# Mutating a minibinder against an HNH endonuclease

Target, an HNH endonuclease: MTKSILTEEQKAYLLRIAPNRFNKEITLLINNKFKTNFTENQIKHYKKHNKIKSFNDDKLKEIKSIQVAKYRKVLPIGSETVWSDGFIWIKVKADPAKWRLKHHVIWEEFHKREIPQNYVVIFLDGNKRNFDIKNLELLSKEEYCYLNNKHIIFKNSELTKSYCNLCKLMSLRKKRKI

Starting binder: QRYYISERQLEAFFRFVDEIADLYPGKKARRKDVRRQLEKNIDIFLRNVPSKRTRRRYRRRGDRLLRRLQ

Here is the predicted structure of the unmutated complex.
């Protein structure tokens, strides 16, 4: 027999109040209504086990994003975090907080110039953790689109570099009347 | 060891070379520069192909494509 921590009446109430409420508020409401002492974790576990959702997936993503933003705001300058894009971002200013892609900062520091608007820096070997300057290649967004549209990803930096050179040739042709 | 490029990837690369060769019918001096750059990059790709027979086959195809830029 399946064990349940809530009575049928308590479950029915939970189902009525769960939409658009956080577990802390739900727990307070149930405990006040039924004079119980449920913990927030007990309510969270019960909802998960019984597939009771308070928010749809889009709202949950928004809530998580806000929580992550608050955490990142208090980190010191020089802090490195992995973001949802899989890249490492580095905090370059504290107030207001400013974050930059680590490989962009490395590229600019080595080359002593800013990355132009509508340009990106890629990892030639596909490894987002290989910050060797020889593995970092500057491409325009147009050149990058050619690379992606061919669906050719090489883990070999030499091959990727060669393919990038072709993308640059294709891009130059479109910008110049040939 | 070395990264082994598949024939599918090699074919895709040479189709891209073909596209570029078709799109540069312009001035003779510009065609020479593009031909030189394509030849350099073909060399890079082919040295990552272990099969001598496959290298020769695609070398010949590359030479044909480069002649269109003379």
């Amino acid at each position: 027999m399946t064990k349940s921590i809530l009575t049928e009446e308590q479950k029915a109430y939970l189902l009525r109040i769960a939409p658009n409420r956080f577990n802390k508020e739900i727990t307070l409401l149930i405990n006040n209504k039924f004079k119980t002492n449920f913990t927030e974790n007990q309510i969270k576990h019960y909802k998960k086990h019984n597939k009771i959702k308070s928010f749809n997936d889009d709202k949950l993503k928004e809530i998580k994003s806000i929580q992550v933003a608050k955490y990142r705001k208090v980190l010191p300058i020089g802090s490195e975090t992995v973001w949802s894009d899989g890249f490492i971002w580095i905090k370059v200013k504290a107030d207001p907080a400013k974050w930059r892609l680590k490989h962009h900062v490395i590229w600019e520091e080595f080359h002593k110039r800013e990355i132009p608007q509508n340009y990106v820096v890629i990892f030639l070997d596909g490894n987002k953790r290989n910050f060797d300057i020889k593995n970092l290649e500057l491409l325009s967004k147009e050149e990058y689109c050619y690379l992606n549209n061919k669906h050719i990803i090489f883990k070999n930096s030499e091959l990727t570099k060669s393919y990038c050179n072709l993308c640059k040739l294709m891009s130059l042709r479109k910008k110049r009347k040939i | 060891q070395r990264y082994y490029i598949s024939e599918r990837q090699l074919e895709a690369f040479f189709r891209f070379v073909d596209e570029i060769a078709d799109l540069y019918p312009g001035k003779k001096a510009r065609r020479k520069d593009v031909r030189r750059q394509l030849e350099k990059n073909i060399d890079i790709f082919l040295r990552n192909v272990p099969s001598k027979r496959t290298r020769r086959r695609y070398r010949r195809r590359g030479d044909r494509l480069l002649r269109r830029l003379q």

All structures and binding effects described here are computed predictions, not measurements.

## Mutant 1: Y24V

One would expect the Y24V mutant to bind about as tightly as the current lead, the starting binder. Tyr24, in binder helix 1, lies against target Leu169 and Arg173 and hydrogen-bonds to their backbones. The shorter valine only grazes Arg173, but binder Ile20 and Pro25 pick up contacts with that arginine, perhaps compensating. The mutation is not kept.

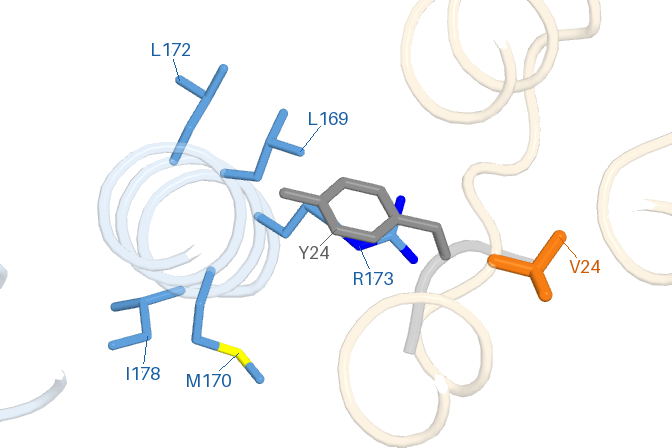
Y24V near target Leu169 and Arg173, with the old side chain gray, the new one orange and target residues blue. Dashes in these pictures mark polar contacts in a single prediction; only those that persist from model to model count as bonds in the text.

## Mutant 2: L23I

Carrying L23I, the binder probably binds much like the current lead. Leu23 in helix 1 touches target Met170 and Arg173. Isoleucine, similar in size and equally nonpolar, keeps both contacts and adds a backbone hydrogen bond to Arg173, without evident benefit. Leucine stays.

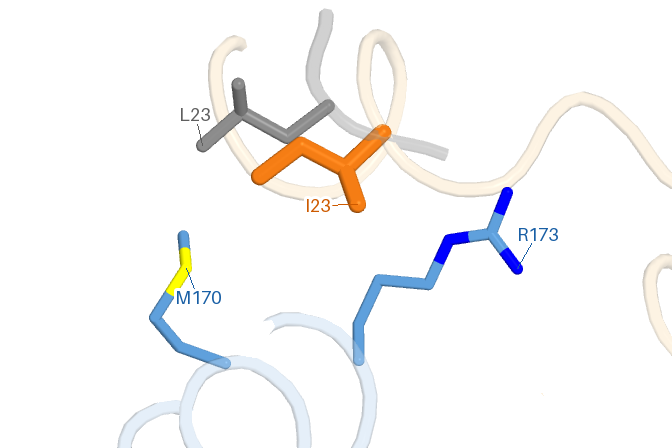
L23I beside target Met170 and Arg173.

## Mutant 3: A12L

A12L likely makes binding neither tighter nor looser. Ala12 in helix 1 rests against target Ile152, whereas leucine gives up that contact and merely brushes target Tyr163. The extra bulk seems to find no pocket to fill, and alanine is retained.

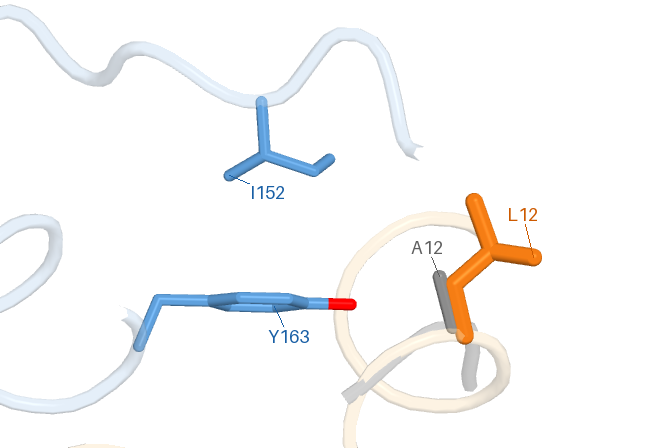
A12L with target Ile152 and Tyr163.

## Mutant 4: L38R

Relative to the current lead, L38R is predicted to weaken the association greatly. Leu38 in binder helix 2 meets target Leu166 and Leu169. The mutant cannot be placed reliably on the target, so its contacts are unknown. Burying a charge against two leucines is a plausible cause, and the mutation is rejected.

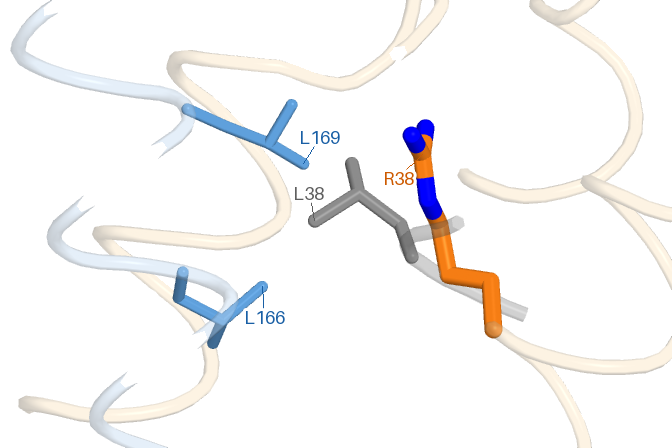
L38R with target Leu166 and Leu169.

## Mutant 5: F16M and P25V

The model says F16M with P25V leaves the strength of the interface intact. Phe16 in helix 1 spans target Lys150, Tyr163, Leu166, Cys167 and Met170. Methionine holds all but Lys150, suggesting that a flexible hydrophobic chain can replace the ring. Binder position 25, in a loop, makes no lasting target contact as proline or valine. Neither mutation is kept.

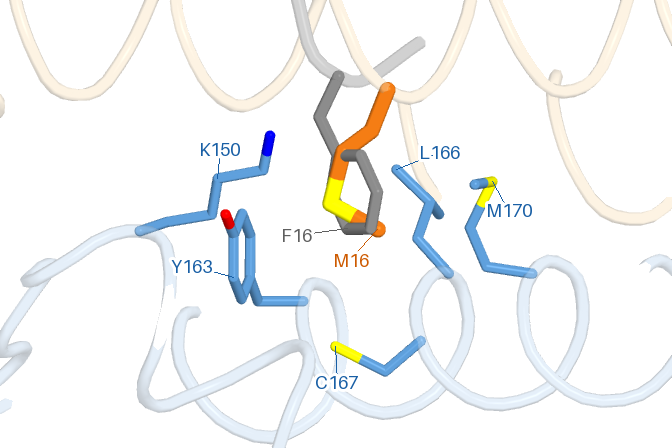
F16M among target Lys150, Tyr163, Leu166, Cys167 and Met170.

## Mutant 6: A12G and F16M

One would expect A12G with F16M to bind about as well as the current lead. Lacking a side chain, binder Gly12 loses target Ile152, while Met16 reaches only target Tyr163, Leu166 and Met170. The salt bridge from binder Glu19 to target Lys150 also disappears. These losses appear tolerable here, but the lead is unchanged.

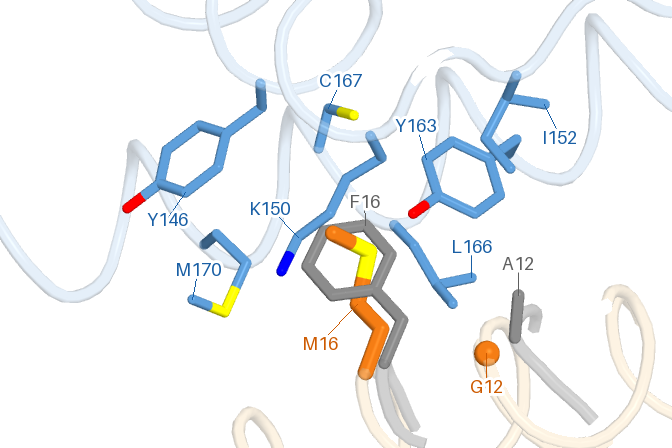
A12G and F16M with target Lys150, Ile152, Tyr163, Leu166 and Met170.

## Mutant 7: L23R

Carrying L23R, the binder is probably no stronger or weaker than the current lead. Arginine keeps leucine's contact with target Met170 and trades target Arg173 for Leu172, while helix 2 sheds some packing. Its long stem may stand in for leucine while the charged tip stays in water. It is not adopted.

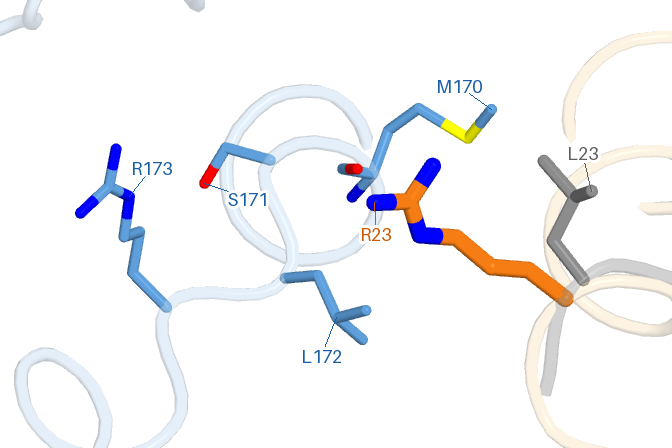
L23R near target Met170, Leu172 and Arg173.

## Mutant 8: R30M and I44Q

R30M with I44Q likely makes a looser binder. Both sit in helix 2. Methionine removes the positive charge of Arg30 from beside target Arg176 but makes no stable contact. Glutamine replaces the packing of Ile44 against target Glu158 and Ser162 with a hydrogen bond to Ser162, and the salt bridge from binder Arg47 to Glu158 is lost. Poorer packing may outweigh any relief of repulsion, though neither mutation is tested alone. Both are discarded.

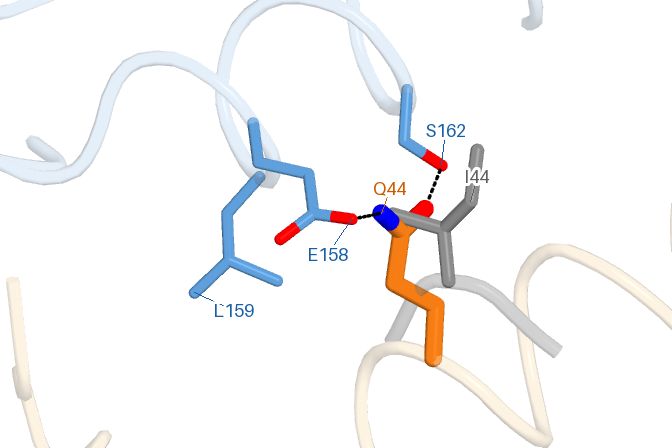
I44Q beside target Glu158, Leu159 and Ser162.

## Mutant 9: Y24E and R47Q

Relative to the current lead, Y24E with R47Q hardly alters the predicted association. Binder Glu24 lacks the ring's packing and makes just a backbone hydrogen bond to target Arg173. Neutral Gln47, in helix 2, forfeits the salt bridge to target Glu158. New contacts from binder Ile20 and Val34 to Arg173 may offset this, as may the separation of binder Arg30 from target Arg176. Neither mutation is carried forward.

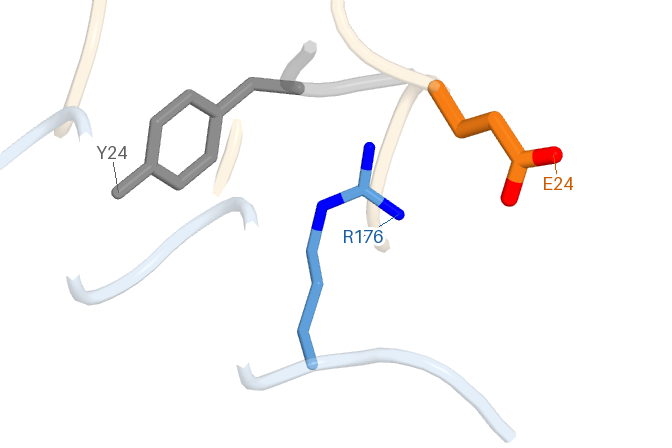
Y24E with target Arg176, the old binder laid onto the new pose.

## Mutant 10: E19F and F45S

The model says E19F with F45S weakens the interface. In helix 1, Phe19 exchanges the salt bridge to target Lys150 for contact with target Met170. In helix 2, Ser45 hydrogen-bonds to target Tyr163 but cannot cover target Phe154, Leu159 and Ser162 as phenylalanine does. Since mutant 6 tolerates losing the salt bridge, the missing ring is the likelier cause, although it is not isolated. The pair is rejected.

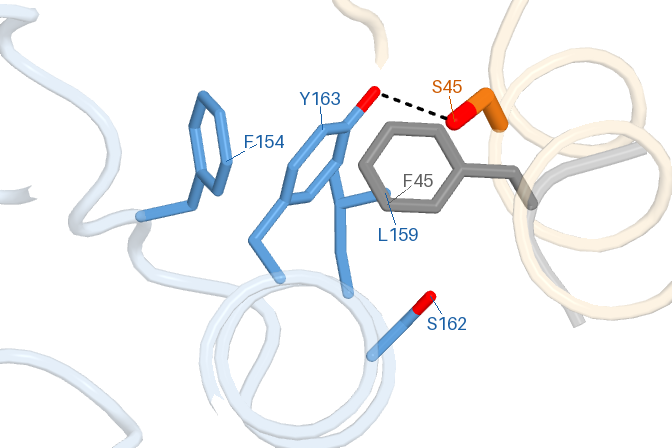
F45S among target Phe154, Leu159, Ser162 and Tyr163.

## Mutant 11: Q9E

One would expect the Q9E mutant to match the current lead in affinity. Gln9 in helix 1 leans on target Phe154, and the similarly shaped glutamate does the same, apparently without penalty for its charge. Glutamine remains.

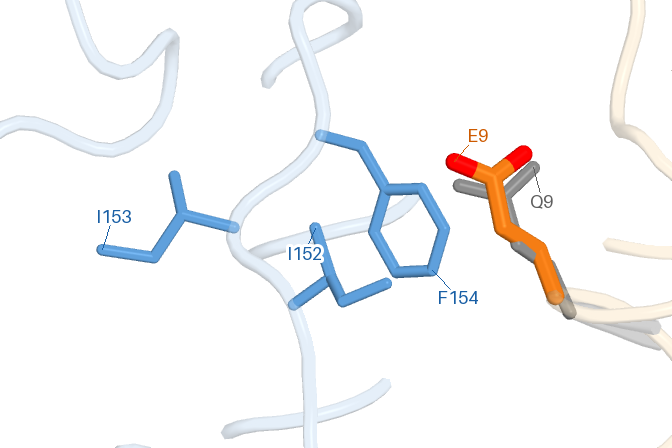
Q9E near target Ile152, Ile153 and Phe154.

## Mutant 12: A12S

Carrying A12S, the binder probably binds no differently from the current lead. Serine loosens alanine's contact with target Ile152 and only skims target Lys150 and Tyr163. With leucine and glycine also tolerated, binder position 12 seems to contribute little. The mutation is set aside.

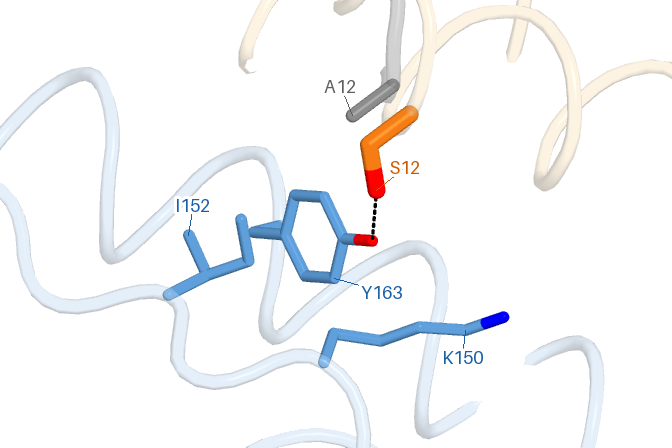
A12S with target Lys150, Ile152 and Tyr163.

## Mutant 13: F13M

F13M likely makes a tighter binder than the current lead. Phe13 in helix 1 contacts target Tyr163 and Leu166. Methionine keeps Tyr163 and reaches target Phe154 instead of Leu166. Around it, binder Val17 and Phe45 gain contact with Leu166, while Leu38 loses that leucine and Phe45 leaves Phe154. A slim, flexible chain may let this hydrophobic cluster settle better than a rigid ring does. This mutant becomes the current lead.

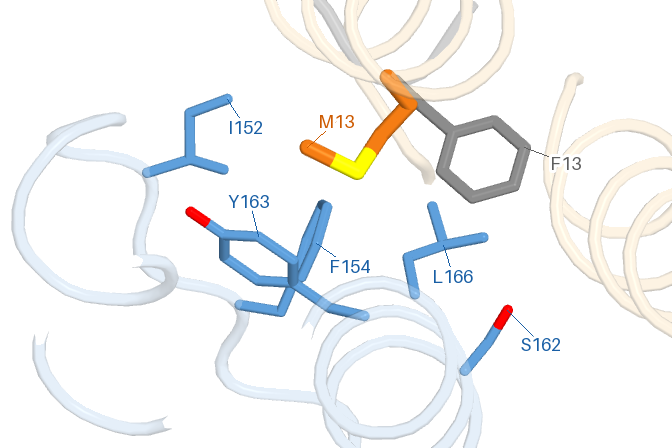
F13M among target Ile152, Phe154, Tyr163 and Leu166.

## Mutant 14: Y3E and I44V

Relative to the current lead, Y3E with I44V strengthens the predicted association. Tyr3, in the binder's N-terminal loop, lies against target Phe154, Asn156 and Leu159. Glutamate instead contacts target Lys155, whose positive charge may suit it, and makes a backbone hydrogen bond to Asn156. In helix 2, the smaller Val44 keeps target Glu158 and Ser162 and adds Leu159. Binder Met13 also gains target Ile152. Either mutation could be responsible, and both join F13M in the current lead.

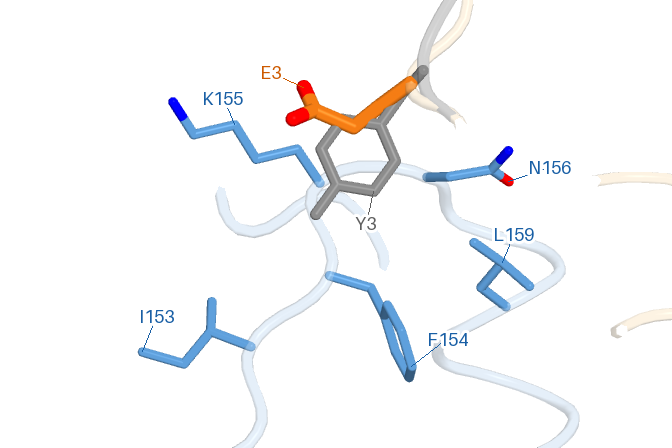
Y3E beside target Phe154, Lys155, Asn156 and Leu159.

## Mutant 15: M13F and F16M

The model says M13F with F16M weakens the interface. Restoring the ring at binder position 13 exchanges target Ile152 and Phe154 for Leu166, while Met16 loses target Lys150 and Met170. The hydrogen bonds from binder Glu3 to target Asn156 and binder Gln9 to target Ile153 also vanish. Earlier mutants tolerate F16M, so suspicion falls on position 13. Neither mutation is kept.

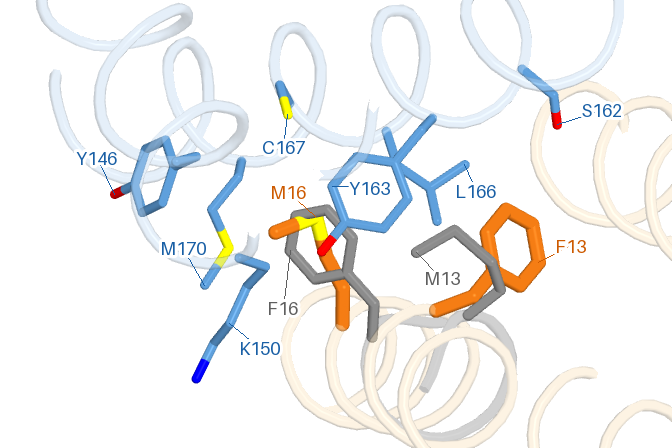
M13F and F16M with target Lys150, Tyr163, Leu166, Cys167 and Met170.

## Mutant 16: E19H and R47K

One would expect E19H with R47K to bind far more weakly than the current lead. Binder His19 still touches target Met170 but loses the salt bridge to Lys150, whereas Lys47 preserves the bridge to target Glu158. Binder Glu3, Ile5 and Ala12 each lose a contact too. Mutant 6 loses the same bridge without apparent cost, so the contacts do not fully explain a drop this large. Both mutations are discarded.

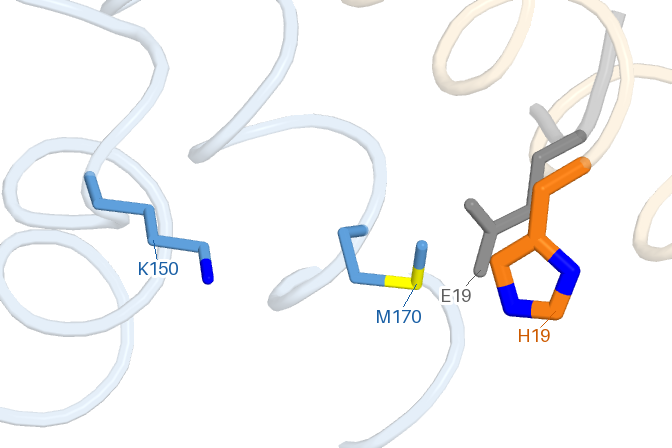
E19H near target Lys150 and Met170.

## Mutant 17: M13F

Carrying M13F alone, the binder is probably weaker than the current lead. Phenylalanine again favors target Leu166 over Ile152 and Phe154. Despite a new backbone hydrogen bond to target Tyr163, it costs the Glu3 and Gln9 hydrogen bonds also lost in mutant 15. The ring thus suffices to lower predicted binding, perhaps by unsettling contacts with the target's loop. Methionine stays.

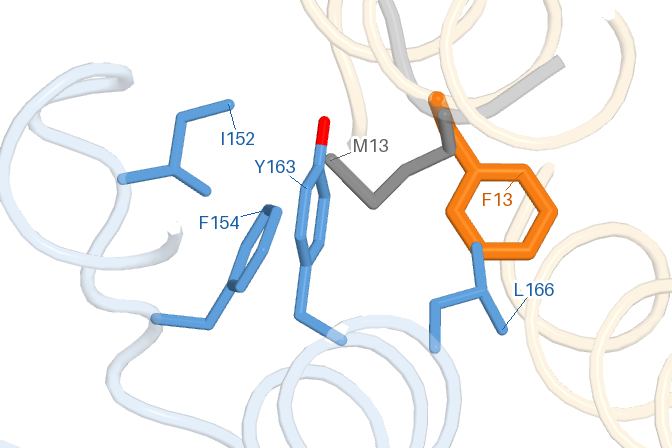
M13F among target Ile152, Phe154, Tyr163 and Leu166.

## The resulting design

The best design is mutant 14, carrying Y3E, F13M and I44V. Its interface is modelled with confidence, and it is predicted to bind far better than the starting binder.

Final sequence: QREYISERQLEAMFRFVDEIADLYPGKKARRKDVRRQLEKNIDVFLRNVPSKRTRRRYRRRGDRLLRRLQ

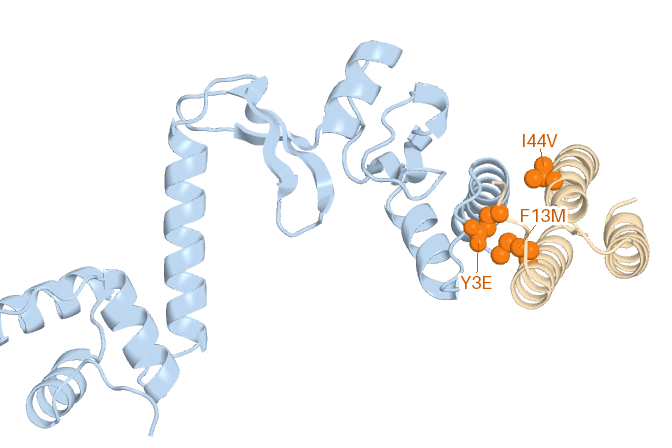
The final complex, with the target pale blue, the binder pale orange and side chains that differ from the start as orange spheres.

## What this target wants from a binder

The predictions favor hydrophobic coverage of the target helix at Leu159, Tyr163, Leu166, Leu169 and Met170, and of its loop at Ile152 and Phe154. Binder positions 13, 16, 20, 38, 44 and 45 supply much of it. The clearest preference is methionine over phenylalanine at 13, while 16 accepts either in the starting background. Leucine at 38 and phenylalanine at 45 are worth preserving, and valine at 44 is favored together with glutamate at 3.

Among the binder's polar contacts, Asn41 hydrogen-bonds to target Ser162 and Asn165, and Glu19 and Arg47 pair with target Lys150 and Glu158. Binder positions 9, 12, 23 and 24 tolerate the substitutions tried, without predicted gain.

The predictions argue most strongly against arginine at 38 and against E19H combined with R47K. They also disfavor both pairs that put a polar side chain at 44 or 45, suggesting that a new hydrogen bond there is a poor trade for hydrophobic packing.